The starting design is a nanobody that rests two of its binding loops, CDR2 and CDR3, against a PepSY domain-containing protein.

Target: MSAPDLTPDARRPTKPNTPPSTPAEDLGTVTQGRLQDLIRKQVVRSLGSPADLLAIHVRPLWDDRYRVNVVVGKEYTSSKIIQSYFLAADSDGNIIRSSPEVTRLY

Starting nanobody: QVQLVESGGGPVEAGGSLRLSCAASGRTFSISSTAWFRQAPGKEREFLSVLLRSGFELSIADSVKGRFTMSRDPAKITVYLQMNGLKPEDTAVYYCAATSNTEGLYFRLPGGYADWGQGTQVTVSS

Predicted structure:
Amino acid sequence: MSAPDLTPDARRPTKPNTPPSTPAEDLGTVTQGRLQDLIRKQVVRSLGSPADLLAIHVRPLWDDRYRVNVVVGKEYTSSKIIQSYFLAADSDGNIIRSSPEVTRLY
Amino acid sequence: QVQLVESGGGPVEAGGSLRLSCAASGRTFSISSTAWFRQAPGKEREFLSVLLRSGFELSIADSVKGRFTMSRDPAKITVYLQMNGLKPEDTAVYYCAATSNTEGLYFRLPGGYADWGQGTQVTVSS
Repeated sequence: MSAPDLTPDARRPTKPNTPPSTPAEDLGTVTQGRLQDLIRKQVVRSLGSPADLLAIHVRPLWDDRYRVNVVVGKEYTSSKIIQSYFLAADSDGNIIRSSPEVTRLY
Repeated sequence: QVQLVESGGGPVEAGGSLRLSCAASGRTFSISSTAWFRQAPGKEREFLSVLLRSGFELSIADSVKGRFTMSRDPAKITVYLQMNGLKPEDTAVYYCAATSNTEGLYFRLPGGYADWGQGTQVTVSS
């Protein structure tokens, strides 16, 4: 069998911090993933891209509300959340409101 | 499952350019992110860049910023890495990787990607 986890970057694998499945919209999982990617895009466009950006976690909450965490780090053990937003977004991923406001820091 | 095949590698003189391609087949509709990594002899696999399905380059490594650009053909599931200003230290095997994971992906880490190509060799001579 191959040695799938030989890279040092994956040496301390923990499963991604994946929350339990959110209720599926009638539009399906592919449509939900697209909206989350659009929100990631808009957050990075507004905030800028930190040098060691590791992840942008977009968690649907209710209706058009999301929690967005910007994670930096080189390894799982050195990762940290540098920004956390509670925001509203439309179906195109445009940020309608955010708390705190997404401002360019990078 | 998704199958990835890299191409476009080869020898190139320092200062030159190459464009690598990553062709995807299989369940390509499930791909949410595609990334490029490289591995030089005796070194760890290094993250280069990641592209969202939308074609947005979410992140690129500082070591290649300004020289490498990731893009996608909007009509096809083919991802490119344009490499300009190549240096001998860019010599490596270049890999593309893909994942269907939209939550919890740590895109700079190899373990986040389920599908990998076989790699294409890039050799930059001085």

Residues are numbered sequentially along each chain, not by an antibody scheme. In CDR2, L52, F56 and L58 lie along the target helix bearing D37, K41, V44 and R45. In CDR3, T102 forms a backbone hydrogen bond with target R40, while residues 106 to 109 cover target D52 to A55, H57 and Y76. All structures and outcomes here are computer predictions, assessed at the interface rather than measured.

Each candidate is compared with its parent sequence, the best design so far.

## Candidate 1: positions 56 and 103

Q: Binder F56 lies against target K41, V44 and R45, while E103 grazes target Q36 and R40. What does F56Y+E103I do?

A: Predicted binding is reduced. Y56 loses target R45, I103 finds no stable partner, and binder R53 approaches the like-charged target R34. Either change could be responsible.

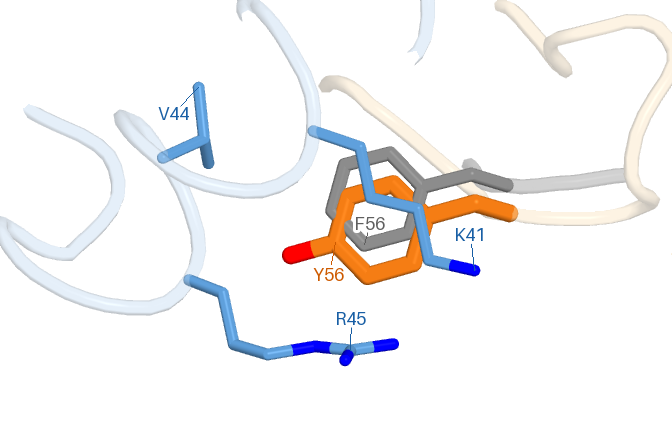
F56Y beside target K41, V44 and R45, with the old side chain gray, the new one orange and target residues blue. Each close-up shows one of several predicted models, with close polar atoms joined by dashes; the text follows the consensus of the predictions, so the two can differ.

## Candidate 2: position 103

Q: What if binder E103, at the edge of target Q36 and R40, is shortened by E103D?

A: Predicted binding is essentially unchanged. The nanobody shifts, and D103 only brushes target R40, H57 and V58. Neither acid seems to contribute much, and the parent sequence stays.

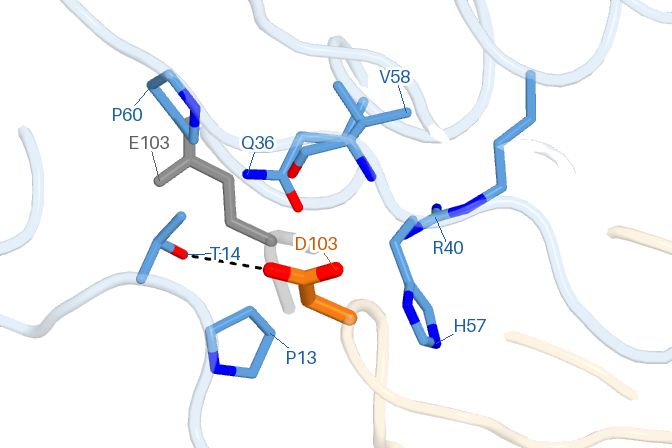
E103D with target Q36, R40, H57 and V58.

## Candidate 3: position 107

Q: Binder F107 covers target L53, L54 and A55, pairing backbones with L54. How does F107Y fare?

A: Predicted affinity increases, making this the parent sequence. Y107 keeps the backbone pairing and hydrogen-bonds to target R40, plausibly through its added hydroxyl. The pose also adjusts, giving binder F29 a backbone hydrogen bond to target R34 and bringing binder L52 onto target K41.

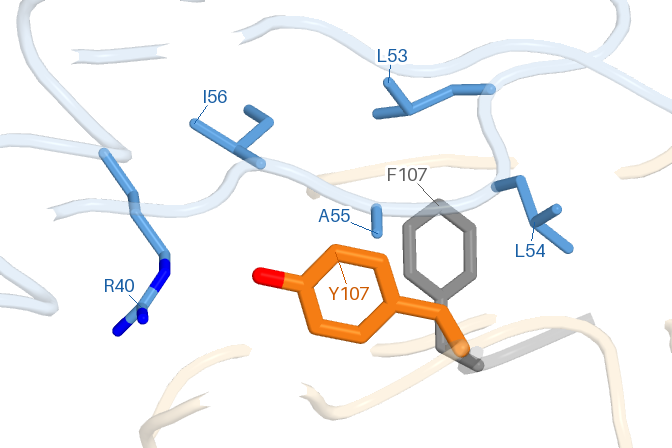
F107Y with target R40 and L53 to I56.

## Candidate 4: position 59

Q: Binder S59, in CDR2, sits against target L53. What follows from S59N?

A: The candidate is predicted to bind much more weakly, and cannot be placed reliably on the target. A larger polar amide may fit poorly beside that leucine.

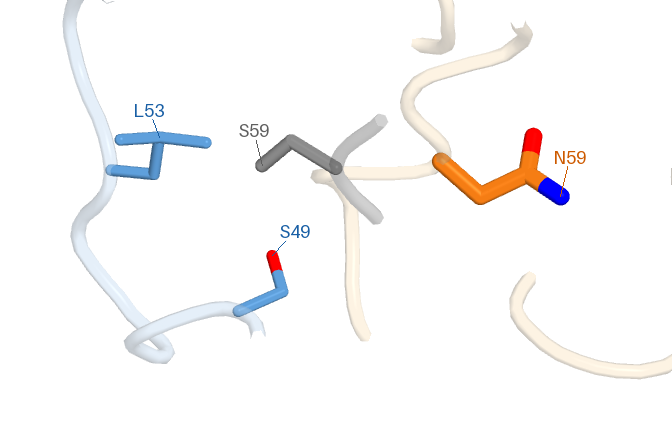
S59N near target S49 and L53.

## Candidate 5: position 29

Q: In CDR1, F29 touches target V30 and makes a backbone hydrogen bond with target R34. What about F29S?

A: The modelled interface deteriorates. S29 holds no lasting contact, suggesting that the ring's nonpolar packing helps keep this loop at the helix.

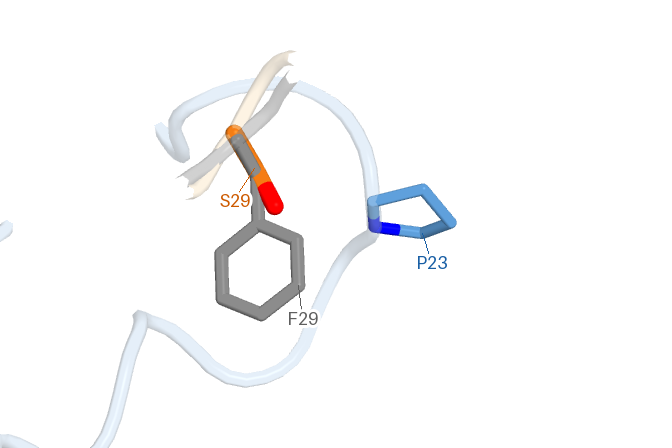
F29S with target P23, the old binder overlaid on the new pose.

## Candidate 6: positions 32 and 58

Q: Binder S32 skims target D37, while L58 meets target V44 and L53 and has a backbone hydrogen bond to S49. What does S32R+L58V bring?

A: Predicted affinity decreases sharply. The nanobody moves, R32 forms no salt bridge with target D37, and V58 makes only glancing contacts. Valine may be too short for this hydrophobic patch, though arginine's bulk could also be to blame.

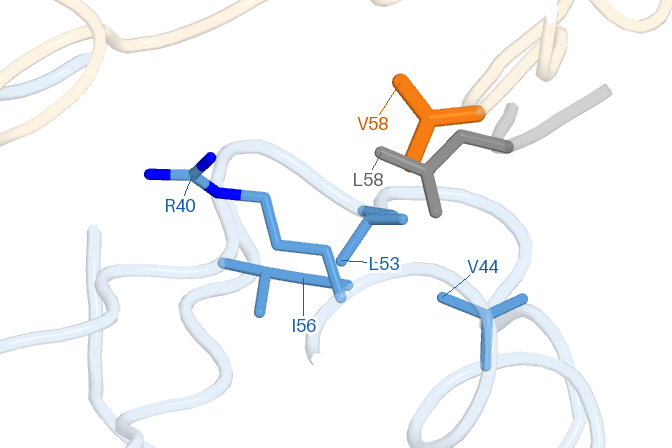
L58V with target R40, V44, L53 and I56.

## Candidate 7: position 109

Q: Binder L109 rests on target L54 and Y76. How is L109D received?

A: Predicted binding is reduced. The pose shifts and D109 has no consistent partner, probably because a short, charged side chain cannot replace leucine on a largely nonpolar surface.

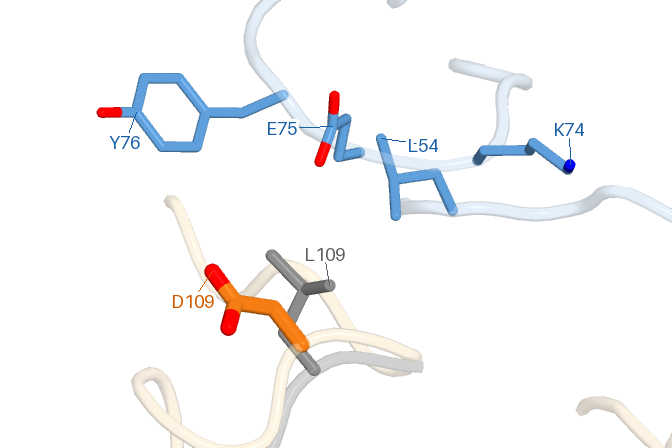
L109D with target L54, K74, E75 and Y76.

## Candidate 8: position 106

Q: Binder Y106 contacts target L54, H57 and Y76. What happens when Y106F removes its hydroxyl?

A: This candidate is predicted to bind more weakly. In a shifted pose, F106 keeps target L54 and Y76 but trades H57 for A55. A polar tip may matter here.

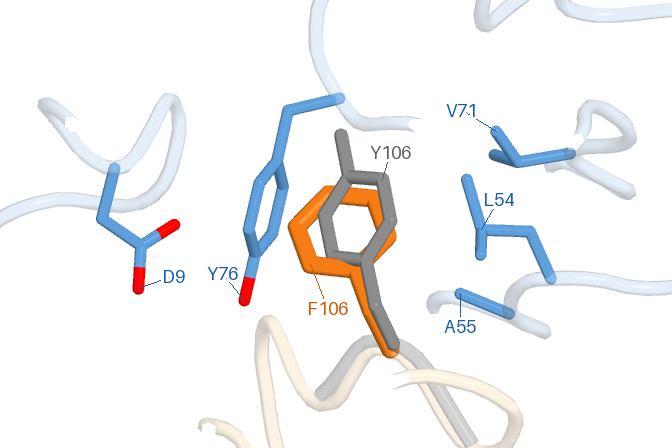
Y106F with target L54, A55 and Y76, the old binder overlaid on the new pose.

## Candidate 9: position 106

Q: And if Y106E puts an acid where that tyrosine meets target L54, H57 and Y76?

A: The modelled interface improves, and Y106E is carried forward. E106 touches only target L54, and binder L109 loses target Y76, so the contacts do not explain the gain. The ring is apparently dispensable, and polarity may count for more.

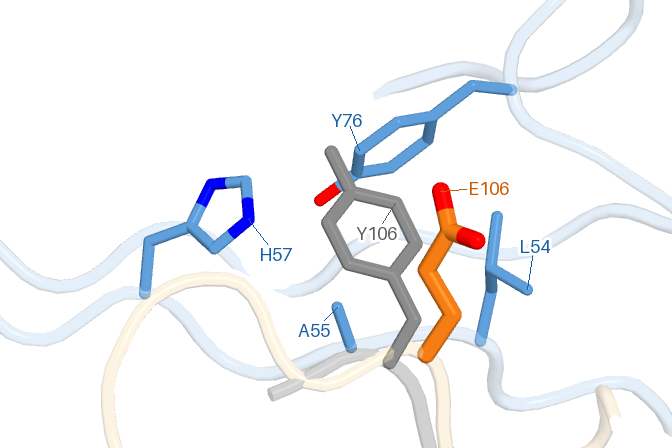
Y106E with target L54, A55, H57 and Y76.

## Candidate 10: position 56

Q: The ring of binder F56 spans target K41, V44 and R45. How does leucine compare, in F56L?

A: Predicted affinity decreases steeply, and no dependable pose emerges. Hydrophobicity alone seems insufficient: a broad, flat ring may be needed across valine and the carbon stems of lysine and arginine.

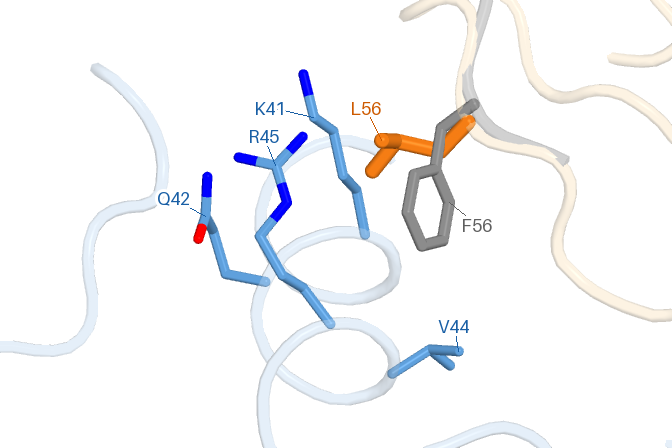
F56L with target K41, V44 and R45, the variant overlaid on the earlier pose.

## Candidate 11: position 108

Q: Binder R108 lies along target D52 and L53 and hydrogen-bonds to the backbone of target A51. What comes of R108M?

A: Predicted binding is greatly reduced, with the placement left uncertain. Methionine is long too, but lacks the charge and hydrogen-bond donors that likely suit this acidic loop.

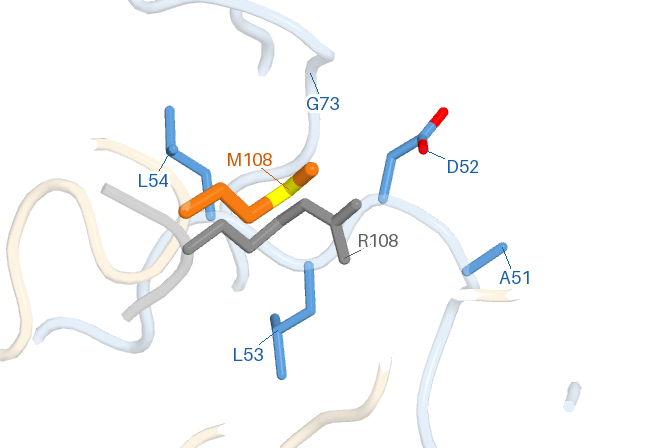
R108M with target A51 to L54 and G73.

## Candidate 12: positions 103 and 105

Q: Binder E103 now has no regular partner, and L105 only grazes target L54 and A55. What does E103S+L105S do?

A: The candidate is predicted to bind much more tightly and becomes the parent sequence. S103 makes a backbone hydrogen bond with target R40, and S105 hydrogen-bonds to target H57 and Y76. Binder G104 and E106 pair backbones with target I56 and L54, respectively, although binder Y107 and R108 give up their bonds to target R40 and A51. Smaller side chains probably let CDR3 settle along the target's strand, but neither serine can be credited separately.

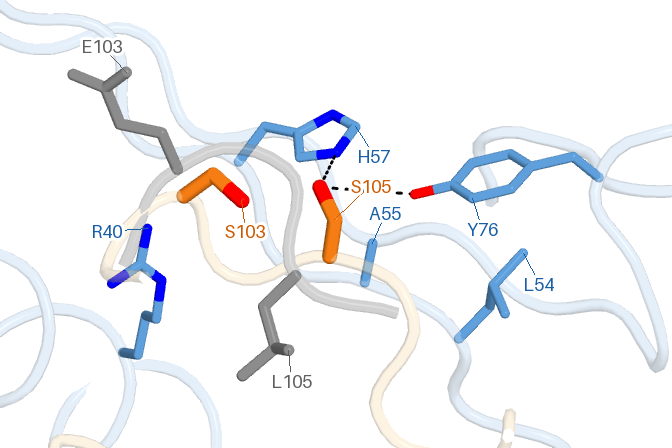
E103S+L105S with target R40, L54, A55, H57 and Y76.

## Candidate 13: position 52

Q: Binder L52 leans on target D37 and K41. What is the effect of its isomer, in L52I?

A: Predicted affinity decreases. I52 keeps both partners, but binder F29 loses its bond to target R34, and binder R108 trades a salt bridge with target D52 for a bond to A51. Branching nearer the backbone may nudge the other loops.

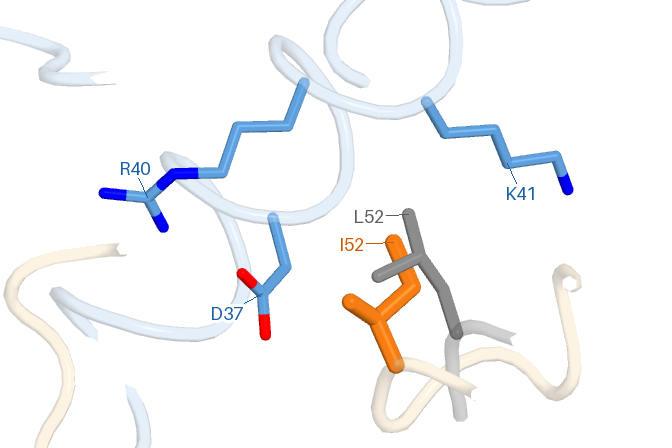
L52I with target D37, R40 and K41.

## Candidate 14: positions 56 and 103

Q: Binder F56 covers target K41, V44 and R45, and S103 has its backbone bond to target R40. What about F56L+S103N?

A: The modelled interface deteriorates severely, leaving no trustworthy pose. F56L did the same alone, so this says little about asparagine.

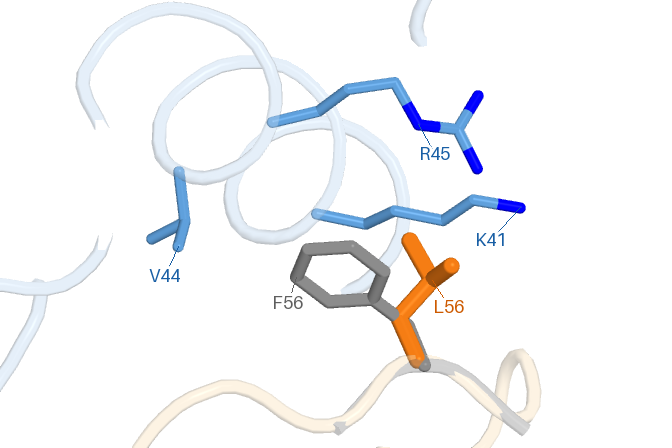
F56L with target K41, V44 and R45, the variant overlaid on the earlier pose.

## Candidate 15: positions 103 and 105

Q: Binder S103 bonds to target R40, and S105 to target H57 and Y76. How does S103D+S105W fare?

A: Predicted binding is strongly reduced, and the docking becomes unreliable. Tryptophan may crowd the closely fitted loop, though the aspartate could also contribute.

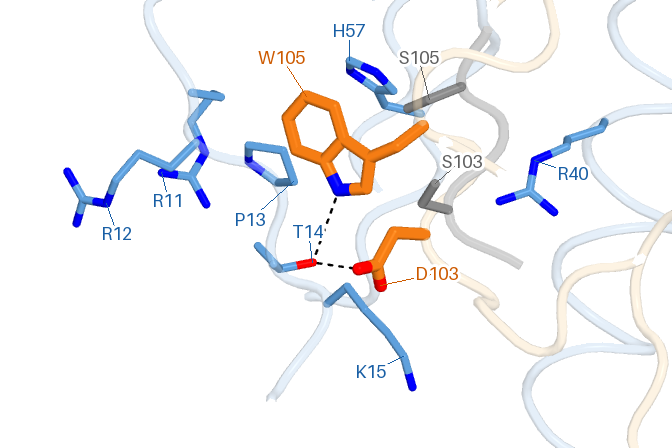
S103D+S105W with target R11 to K15, R40 and H57.

## Candidate 16: positions 59 and 103

Q: With binder S59 against target L53 and S103 bonded to target R40, what does S59N+S103G yield?

A: It is predicted to bind far more weakly, without a credible pose. S59N was enough for that earlier, so glycine's effect remains unknown.

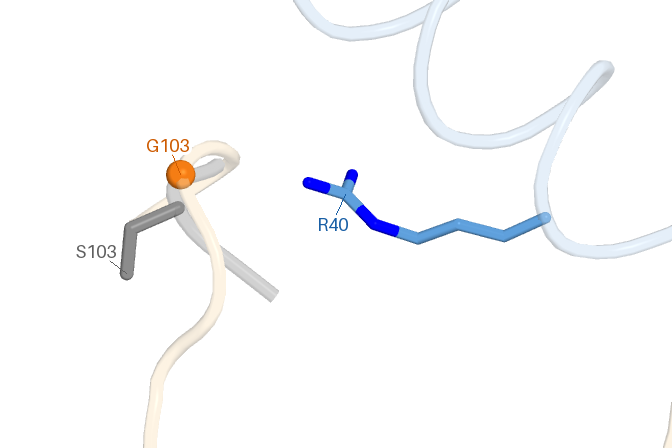
S103G with target R40, the variant overlaid on the earlier pose.

## Candidate 17: position 32

Q: Binder S32 makes only slight contact with target D37. What happens with S32H?

A: Predicted affinity decreases markedly. H32 gains a hydrogen bond to target D37, but binder S103, G104 and S105 lose theirs to target R40, I56 and H57. The added bulk seems to unseat CDR3, costing more than the new bond provides.

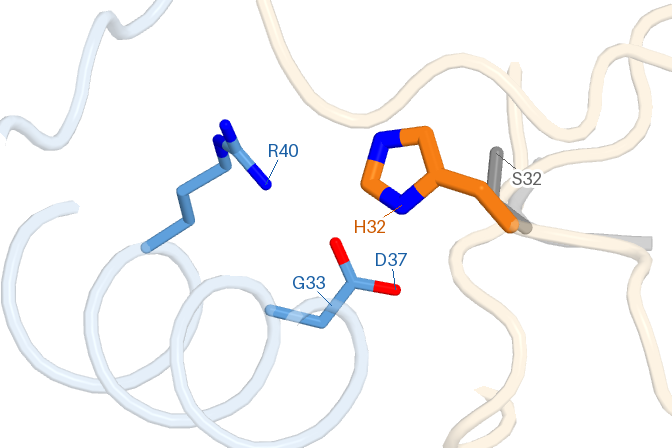
S32H with target G33, D37 and R40.

## What the predictions favor

The best design is candidate 12, which carries E103S+L105S+Y106E+F107Y. It is predicted to bind much more tightly than the start, with a confidently modelled interface.

Final nanobody: QVQLVESGGGPVEAGGSLRLSCAASGRTFSISSTAWFRQAPGKEREFLSVLLRSGFELSIADSVKGRFTMSRDPAKITVYLQMNGLKPEDTAVYYCAATSNTSGSEYRLPGGYADWGQGTQVTVSS

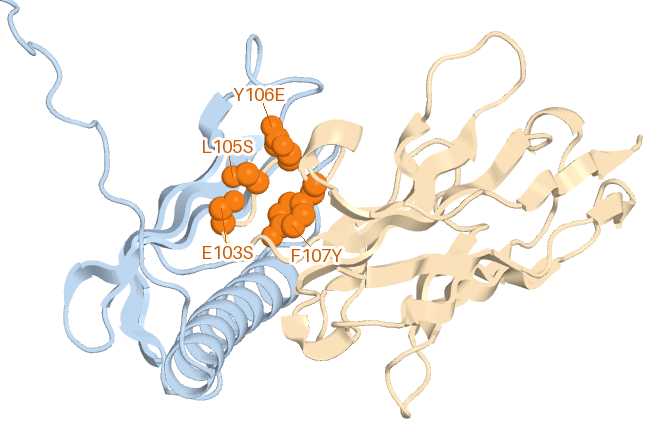
The final complex, with the target pale blue, the binder pale orange and changed side chains as orange spheres.

Along the target's helix and neighboring L53, the predictions favor nonpolar packing: phenylalanine at binder positions 29 and 56, and leucine at 52 and probably 58. Serine is preferred at binder 32 and 59.

Along target L54 to H57, they favor a CDR3 close enough to pair backbones, with serines together at 103 and 105, glutamate at 106 and tyrosine at 107. Binder R108 supplies a positive charge beside target D52, and L109 a hydrophobic cover for target L54 and Y76.

The changes to avoid are extra bulk at binder 32, 59 and probably 105, loss of the ring at 29 or 56, isoleucine at 52, phenylalanine at 106, loss of the charge at 108, and an acid at 109.